# Side-chain replacements in a minibinder against L-threonylcarbamoyladenylate synthase

The target is L-threonylcarbamoyladenylate synthase from a Gemmatimonadota bacterium: MRISRSRRCYSTCTGPFEGSKVCKPAVADISVLDLRAGVKHGGELDQVVRHVRIGGLVAHPTETVYGIGGLATAAGIAALRRLKKRPEERPFLVLLPSVDAVPDLVWTEDACELASVFWPGALTLVLADPSGSFPPGVRSATGGVAVRVTSHPVTRMLVERLGVPLTSTSANTPDAPSATTGEEALSVVTSAGFGEEVWVLDAGRLSPSAPSTVVDCTGAFPVVLRAGATPVHRLRCVLPGIHGDR

The starting design is a 91-residue minibinder: MENITKEELKKLLEENKQYESKSKTFTDANGDERIYYLVFDKEEKKTLAFVFDKDGNLVDSFSMDADEVPYDQLEAIVLSHHFFGGVDDLI

The two are predicted to dock like this:
């Protein structure tokens, strides 16, 4: 009797040279939905919505880069951390179905104005969460929550049909650029997603973009934390007193 | 100031009464220990922050008008930048 050294528990492929042995956790963990032609009615997303509602993860497009996320629950955050392997104190942003989805966050007049002009779009706002409506891992140690309404039609429809905030972080391996194609997002999930159930929404190659611009609205006045895809000069046209980043 | 070390900054702050300062250590988003110096320049009316690695090498710094960023709010802004700025994890 020979013990086989050909066990490939992390192989997802069934290619002709793999000896037909499929590692059950790796094969069972990843599904791909081809959305390169777009989403027609949203019914194509129904299985993905059910998957996320039961605690599954999704790799998804945005107008900036591909992200990976799930429910903004302790279990969903833990699953995302196992895949992404990041320090606990680093909060995940949440993608919103609408501004009305997070009524317990502090919507300052400035935050409302920025959201009304730039959302849907590549702008992230950090808002105070004094009631603790989000768990640690989304709510930072100082009580801030990063929120955005994406303009990407696939992910916007996903989050709208989900009806609750979706956590998200960049789809990349450590020190690598964020994924900008569905194949790159699949590669990241394949390399890091063992033990998790992940859907990949392949919307093809994204248009070149910086990541979102980030504005902190938790303090007495708004502060630009990162100059990204939404130009700071446009923010300053709306809020002349906005601080930071020149 | 571009390549100031932590020890050079400490000496500058001790030798000059125009500065008020405090420091705090944090673990950054990548799990690395960082030392923040929060500085108020009373003469130029500037608020400044300096971020050092565990070896005392400058990682980041910035300066703002104190009228725009009051010194007593600088720590909250630095922490918000630490949590939400700087790295590409935020899409």
């Amino acid at each position: 009797m020979r013990i086989s050294r050909s066990r490939r528990c992390y192989s997802t492929c069934t290619g002709p040279f793999e000896g037909s042995k499929v590692c059950k956790p790796a094969v069972a963990d990843i599904s791909v939905l081809d959305l390169r032609a777009g989403v027609k009615h949203g019914g194509e997303l129904d299985q993905v919505v059910r998957h996320v509602r039961i605690g599954g993860l999704v790799a998804h497009p945005t107008e900036t880069v591909y992200g990976i996320g799930g429910l903004a629950t302790a279990a969903g955050i833990a699953a995302l951390r196992r895949l992404k392997k990041r320090p606990e104190e680093r909060p995940f942003l949440v993608l919103l179905p609408s501004v009305d989805a997070v009524p317990d966050l502090v919507w300052t007049e400035d935050a409302c104005e920025l959201a009304s002009v730039f959302w849907p779009g590549a702008l992230t706002l950090v808002l105070a969460d004094p009631s603790g409506s989000f768990p640690p891992g989304v709510r930072s140690a100082t009580g801030g929550v990063a929120v955005r309404v994406t303009s990407h039609p696939v992910t916007r429809m996903l989050v709208e049909r989900l009806g609750v905030p979706l956590t998200s972080t960049s789809a990349n391996t450590p020190d690598a650029p964020s994924a900008t194609t569905g194949e790159e997002a699949l590669s990241v999930v394949t390399s890091a997603g063992f033990g998790e159930e992940v859907w990949v929404l392949d919307a093809g190659r994204l248009s070149p973009s910086a990541p979102s611009t980030v504005v902190d609205c938790t303090g007495a006045f708004p502060v630009v934390l990162r100059a990204g895809a939404t130009p700071v000069h446009r923010l300053r046209c709306v809020l002349p007193g906005i601080h930071g980043d020149r | 100031m571009e390549n100031i070390t932590k020890e050079e900054l400490k000496k500058l702050l001790e030798e000059n009464k125009q500065y008020e300062s405090k420091s705090k250590t944090f673990t950054d988003a990548n799990g690395d220990e960082r030392i923040y110096y929060l500085v108020f320049d009373k003469e130029e009316k500037k608020t400044l922050a300096f971020v050092f690695d565990k070896d005392g090498n400058l990682v980041d710094s910035f300066s703002m008008d104190a009228d725009e960023v009051p010194y007593d709010q600088l720590e909250a802004i630095v922490l918000s930048h630490h949590f939400f700025g700087g790295v590409d994890d935020l899409i």

The site is a mix of strands and loops. The binder's second helix lies against target Asp216, Val223 and Leu225, and binder Phe84, just past the helix, sits among target Pro91, Val126 and Ala146. In the binder's tail, Asp89 pairs with target Arg86 and Arg90, while Ile91 reaches target Val65, Leu93 and Leu95.

All structures and binding effects here are computed estimates that only experiments could confirm. Each mutant is built on and compared with the baseline, meaning the best design so far.

## Glycine 85 to tryptophan

Binder Gly85, in the tail loop, only grazes target Arg90 and Leu225. The tryptophan mutant's predicted affinity is lower than the baseline's. It has no reliable placement on the target, so I can only infer that the large ring is hard to accommodate.

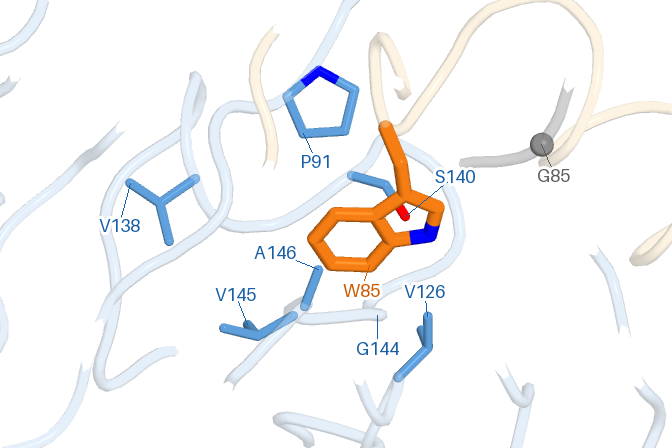
Glycine 85 (gray) to tryptophan (orange), overlaid on the baseline pose, with target Pro91, Val126 and Ala146 in blue. Dashes in these pictures mark polar contacts in a single prediction; the discussion ignores those that don't recur across predictions.

## Phenylalanine 84 to tyrosine and aspartate 89 to alanine

Binder Phe84 occupies the patch around target Pro91 and Val126, and binder Asp89 forms salt bridges with target Arg86 and Arg90. With both replacements, the complex is expected to be less stable. Its geometry is uncertain. Burying a hydroxyl or removing the charge could each be costly, and this mutant cannot separate them.

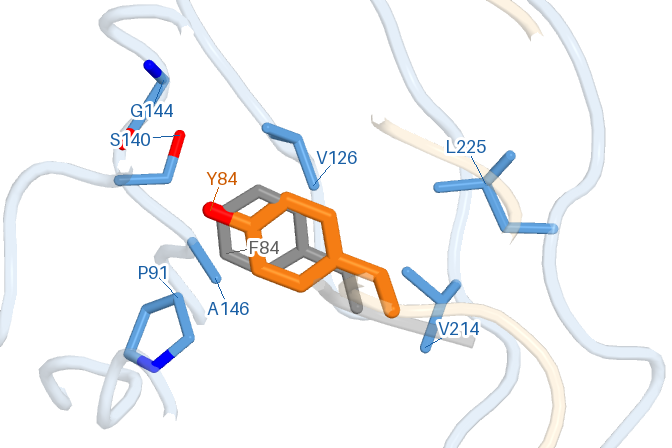
Phenylalanine 84 to tyrosine, with target Pro91, Val126 and Ala146.

## Asparagine 30 to isoleucine

Binder Asn30 is a loop residue that brushes target Pro87 and Arg90. Computationally, the isoleucine mutant binds unfavorably compared with the baseline. No dependable pose emerges, but a branched, purely nonpolar side chain may suit this charged edge poorly.

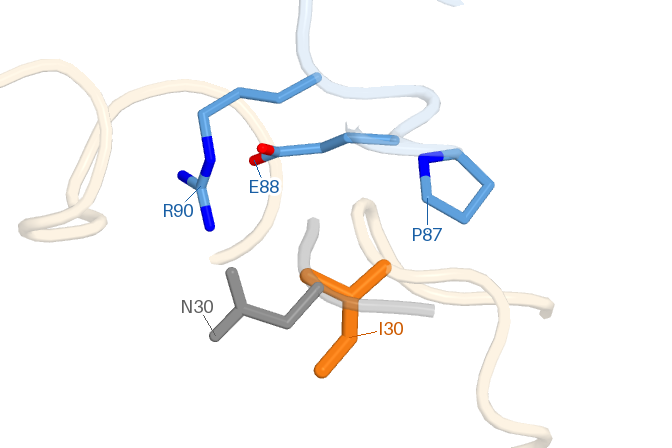
Asparagine 30 to isoleucine, near target Pro87, Glu88 and Arg90.

## Proline 70 to valine

Binder Pro70, in the loop before the second helix, rests against target Phe221. With valine, the modelled association seems to deteriorate. The new contacts cannot be assigned. Since valine is also nonpolar, proline's shape or backbone restraint may be what matters.

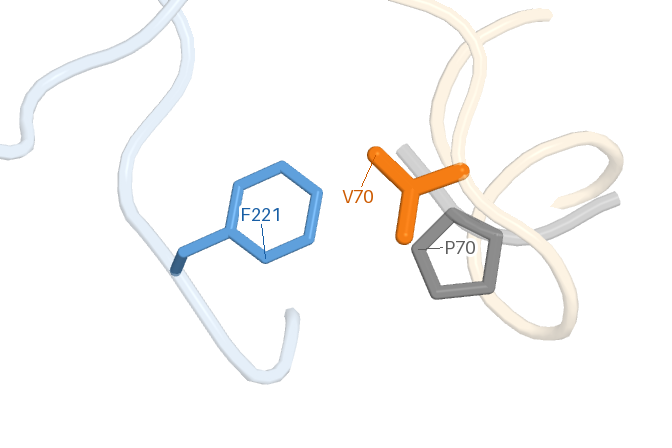
Proline 70 to valine, beside target Phe221.

## Aspartate 88 to tyrosine

Asp88, in the binder's tail, makes only glancing contact with target Ser170, Ser178 and Arg226. Carrying tyrosine, the binder is predicted to be impaired in binding. Its placement is unclear, though either the added bulk or the loss of negative charge near an arginine could be responsible.

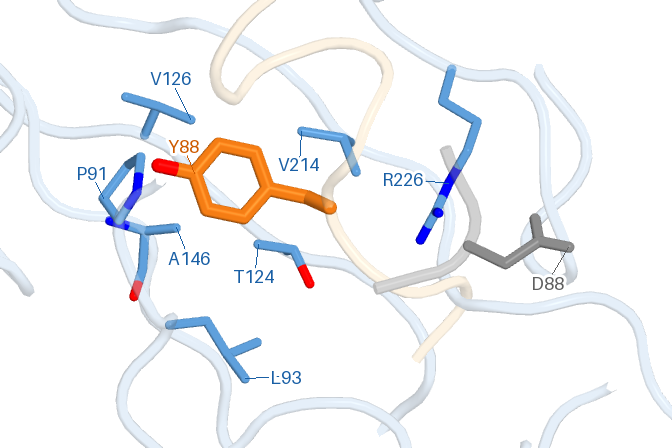
Aspartate 88 to tyrosine, overlaid on the baseline pose, with target Leu93, Val214 and Arg226.

## Phenylalanine 84 to leucine

Binder Phe84 contacts target Pro91, Val126, Ser140, Gly144 and Ala146. Owing to the leucine replacement, the modelled complex weakens greatly. There is no trustworthy structure to inspect, but hydrophobicity alone appears insufficient: this patch probably needs the size and flat face of the ring.

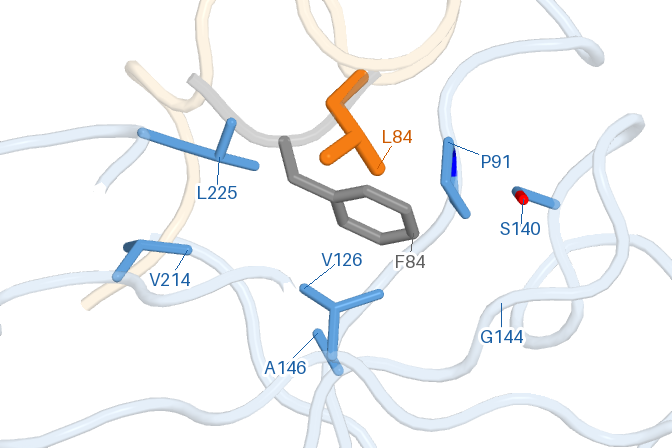
Phenylalanine 84 to leucine, among target Pro91, Val126, Ser140 and Ala146.

## Phenylalanine 83 to tyrosine and phenylalanine 84 to glutamate

Binder Phe83 ends the second helix against target Pro91, Ser140 and Ala141, and its neighbor Phe84 reaches target Val126. The double mutant's computed affinity is lower than the baseline's, and its binding mode is unresolved. I suspect the charge placed in a largely nonpolar patch, although neither replacement is tested alone.

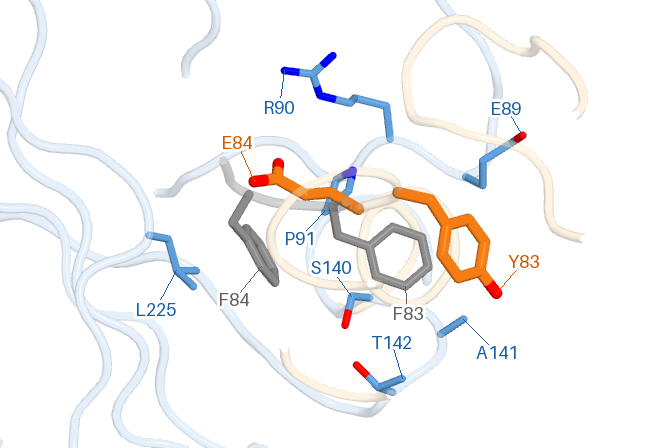
Phenylalanine 83 to tyrosine and phenylalanine 84 to glutamate, overlaid on the baseline pose, with target Pro91, Ser140 and Thr142.

## Aspartate 28 to histidine and proline 70 to leucine

Binder Asp28, in the first strand, scarcely reaches target Glu89, while binder Pro70 leans on target Phe221. If the binder acquires both replacements, the complex is predicted to be less stable. It settles into no clear arrangement. Losing proline would fit the valine result, but the histidine may contribute too.

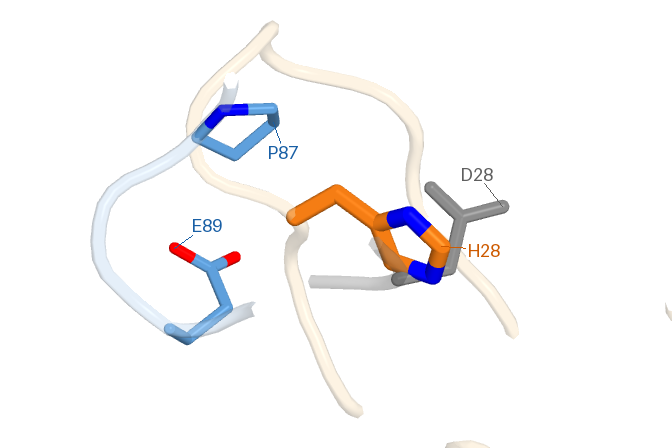
Aspartate 28 to histidine, overlaid on the baseline pose, near target Pro87 and Glu89.

## Isoleucine 77 to lysine

Ile77, on the binder's second helix, presses against target Val223. Computationally, the lysine mutant binds far less favorably than the baseline. It cannot be positioned with confidence. The likely problem is trading a hydrophobic contact for a charge that is costly to take out of water.

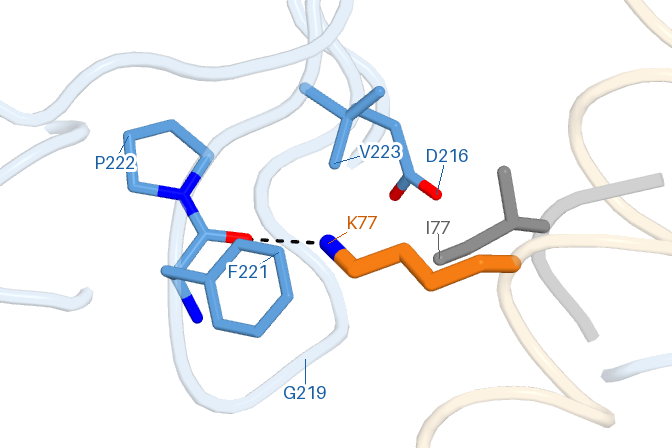
Isoleucine 77 to lysine, with target Asp216, Phe221 and Val223.

## Alanine 76 to glutamine

Binder Ala76, on the same helix, has no consistent contact with the target. With glutamine, the predicted association improves, and this mutant becomes the baseline.

Gln76 hydrogen-bonds to target Thr218, suggesting that a longer polar side chain spans a gap that alanine cannot. Elsewhere, binder Phe62 gains packing against target Arg246 and binder Ile77 against target Phe221, while binder Phe83 leaves target Pro91.

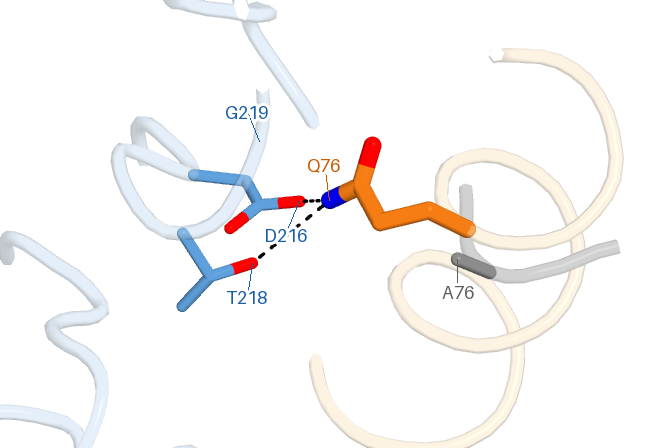
Alanine 76 to glutamine, near target Asp216, Thr218 and Gly219.

## Glutamate 68 to arginine

Binder Glu68, in a loop, hydrogen-bonds through its backbone to target His243. Carrying arginine, the binder is impaired in predicted binding relative to the baseline. Arg68 only skims that histidine, although binder Ile91 gains contact with target Thr169. The side chain may influence how the loop presents its backbone.

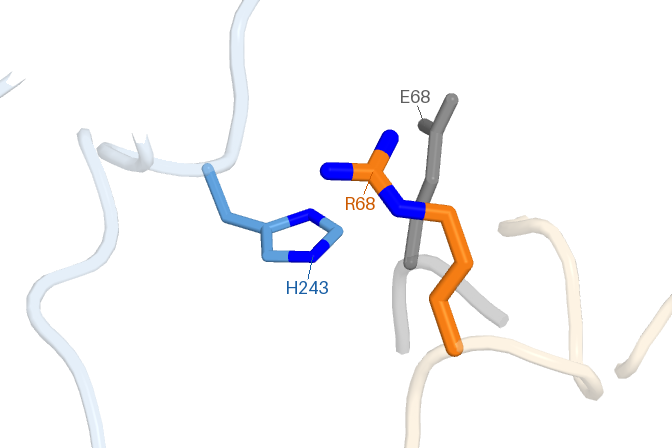
Glutamate 68 to arginine, beside target His243.

## Glutamate 68 to leucine

This mutant also starts from binder Glu68 and its backbone bond to target His243. With leucine there, the computed complex weakens. Leu68 lies against the histidine without the hydrogen bond, and binder Phe62 loses target Arg246. Both replacements give up that bond, so glutamate plausibly helps hold the loop in position.

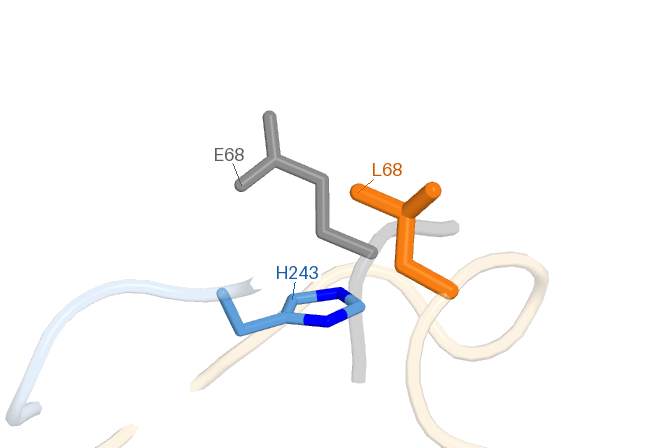
Glutamate 68 to leucine, beside target His243.

## Leucine 79 to isoleucine

Leu79, in the binder's second helix, touches target Thr142. The isoleucine mutant's predicted affinity is much lower than the baseline's.

Ile79 keeps the contact, but packing is lost between binder Ile77 and target Phe221, binder Phe83 and target Thr142, and binder Asp89 and target Arg90. Branching next to the backbone is less comfortable in a helix and may shift both helix and tail.

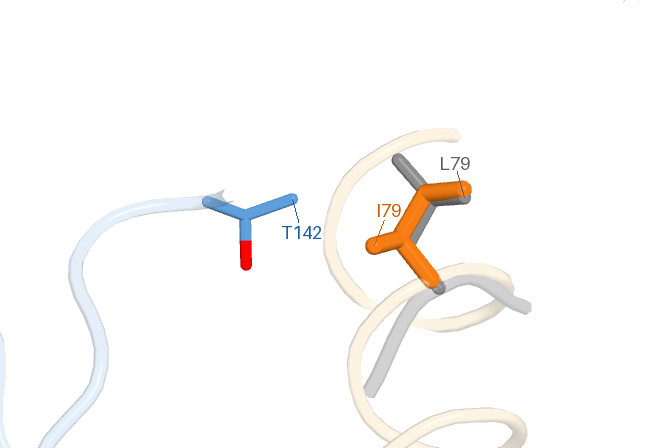
Leucine 79 to isoleucine, beside target Thr142.

## Aspartate 60 to glutamate

Asp60, on the binder's fourth strand, forms a salt bridge with target Arg246. Given glutamate instead, the complex is expected to be less stable.

Glu60 finds no lasting partner. Binder Phe62 and His81 also lose target Arg246, although binder Phe83 picks up target Glu89 and Pro91. The charge is unchanged, so the bridge probably depends on side-chain length.

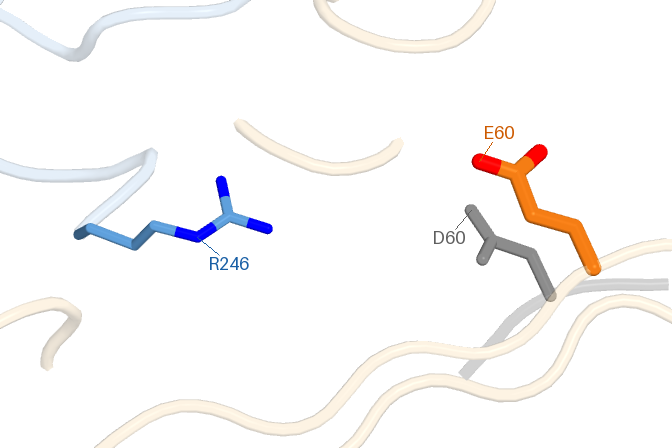
Aspartate 60 to glutamate, with target Arg246.

## Proline 70 to tyrosine

Binder Pro70 still rests on target Phe221 in this baseline. Computationally, the tyrosine mutant binds very unfavorably by comparison.

Tyr70 retains that contact, and the losses appear farther away: binder Thr27 leaves target Glu89, and binder Ala29 and Asn30 lose hydrogen bonds to target Arg90. Binder Asn30 and Phe83 gain packing on target Glu88 and Pro91, respectively. These changes do not clearly explain so large a drop, but every replacement tried here fits the idea that proline shapes the loop.

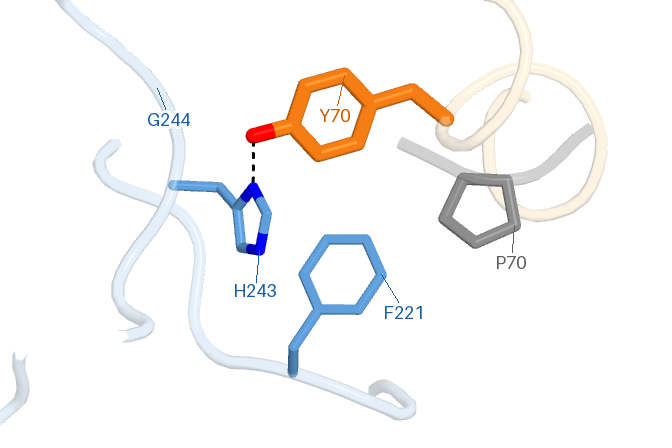
Proline 70 to tyrosine, with target Phe221, His243 and Gly244.

## Glycine 85 to proline

Binder Gly85 now lightly touches target Leu225 and Arg226. With proline, the modelled association seems to improve, and the replacement joins Gln76 in the baseline.

Pro85 nestles against target Pro91. Binder Gln73 gains a hydrogen bond to target His243, and binder Gln76 bonds to the backbone of target Ala220 and Phe221. Binder Thr27, Ala29 and Asn30 lose the same contacts as in the previous mutant, so those appear dispensable here. Unlike tryptophan, proline may add packing and stiffen the tail with little bulk.

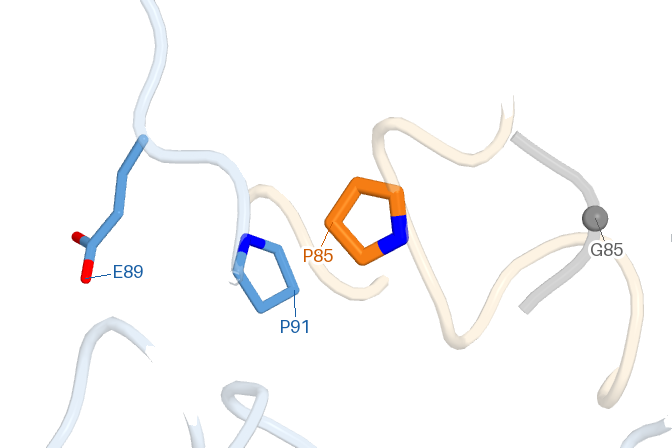
Glycine 85 to proline, with the earlier binder overlaid on the mutant's pose, near target Glu89 and Pro91.

## Glutamine 76 to aspartate

Binder Gln76 lies along target Gly219, Ala220 and Phe221, hydrogen-bonding to the backbone of the latter two. Carrying aspartate, the binder is predicted to be severely impaired in binding. Asp76 keeps only the packing on target Phe221. Aspartate is shorter and lacks glutamine's hydrogen-bond donor, and nearby target Asp216 may also repel it.

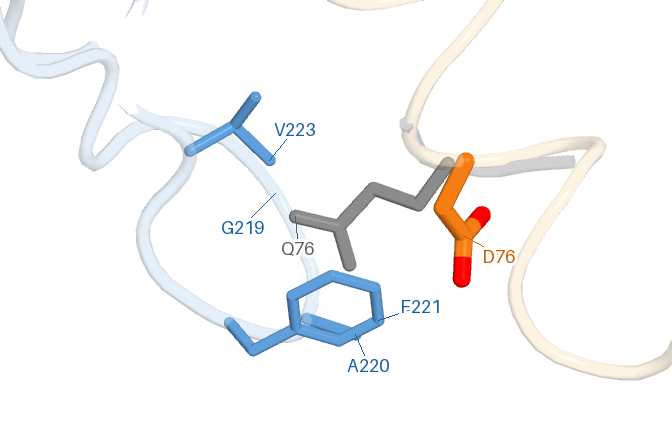
Glutamine 76 to aspartate, with target Gly219, Ala220 and Phe221.

## Asparagine 30 to tyrosine and methionine 64 to phenylalanine

Binder Asn30 now just grazes target Glu89, and Met64, on the binder's fourth strand, has no persistent target contact. Owing to the two replacements together, the modelled complex strengthens, and both are kept.

Tyr30 lies against target Glu89 and Arg90 and hydrogen-bonds to the arginine, while Phe64 meets target Arg246. Binder Val69 also gains contact with target His243, and binder Pro85 with target Arg90. Aromatic rings often pair well with arginine, which could distinguish tyrosine from the earlier isoleucine, but neither replacement can be credited alone.

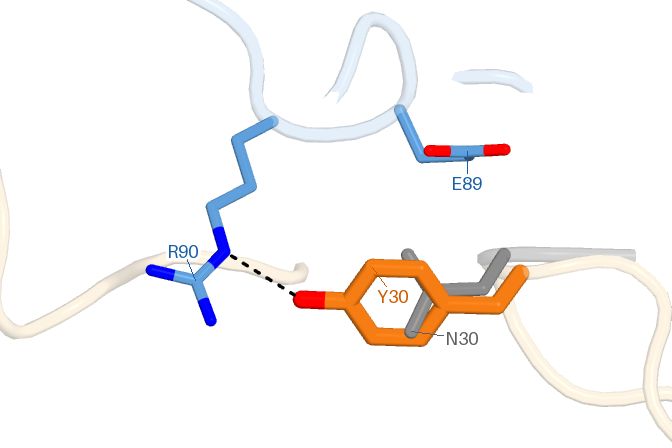
Asparagine 30 to tyrosine, with target Glu89 and Arg90.

## What this target wants from a binder

The best design overall carries Tyr30, Phe64, Gln76 and Pro85 and is predicted, with a confident interface, to bind far better than the start: MENITKEELKKLLEENKQYESKSKTFTDAYGDERIYYLVFDKEEKKTLAFVFDKDGNLVDSFSFDADEVPYDQLEQIVLSHHFFPGVDDLI

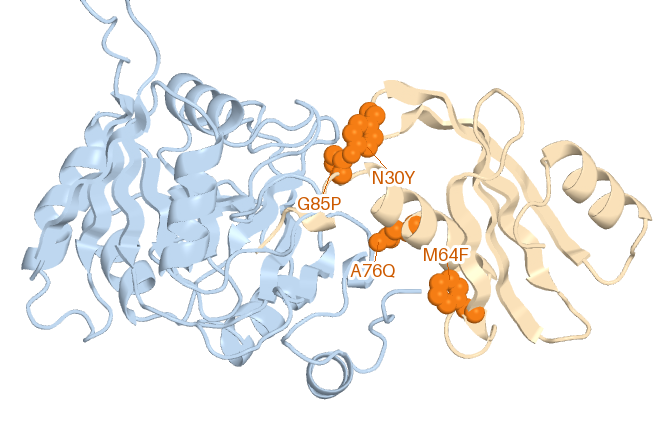
The whole final complex, with the target pale blue, the binder pale orange and the side chains that differ from the start as orange spheres.

The predictions favor an interface carried by the binder's second helix and tail. They call for phenylalanine at 84 against target Pro91 and Val126, hydrophobic isoleucine at 77 against target Val223, and leucine at 79. Position 76 suits a long, neutral hydrogen-bond donor, and 85 a compact proline. The tail keeps Asp88 and Asp89, the latter paired with target Arg86 and Arg90. Binder Leu90 and Ile91 cover the nonpolar surface around target Leu93, though no mutant tests them.

Around that core, the predictions favor binder Asp60 for the salt bridge to target Arg246, Glu68 and Pro70 in the loop, and Tyr30 and Phe64 together, each beside a target arginine. They disfavor lysine at 77, aspartate at 76, a smaller aliphatic residue at 84 and a bulky ring at 70, 85 or 88. Even conservative replacements, such as leucine 79 to isoleucine or aspartate 60 to glutamate, are predicted to cost binding, so shape and reach need as much attention as charge and hydrophobicity.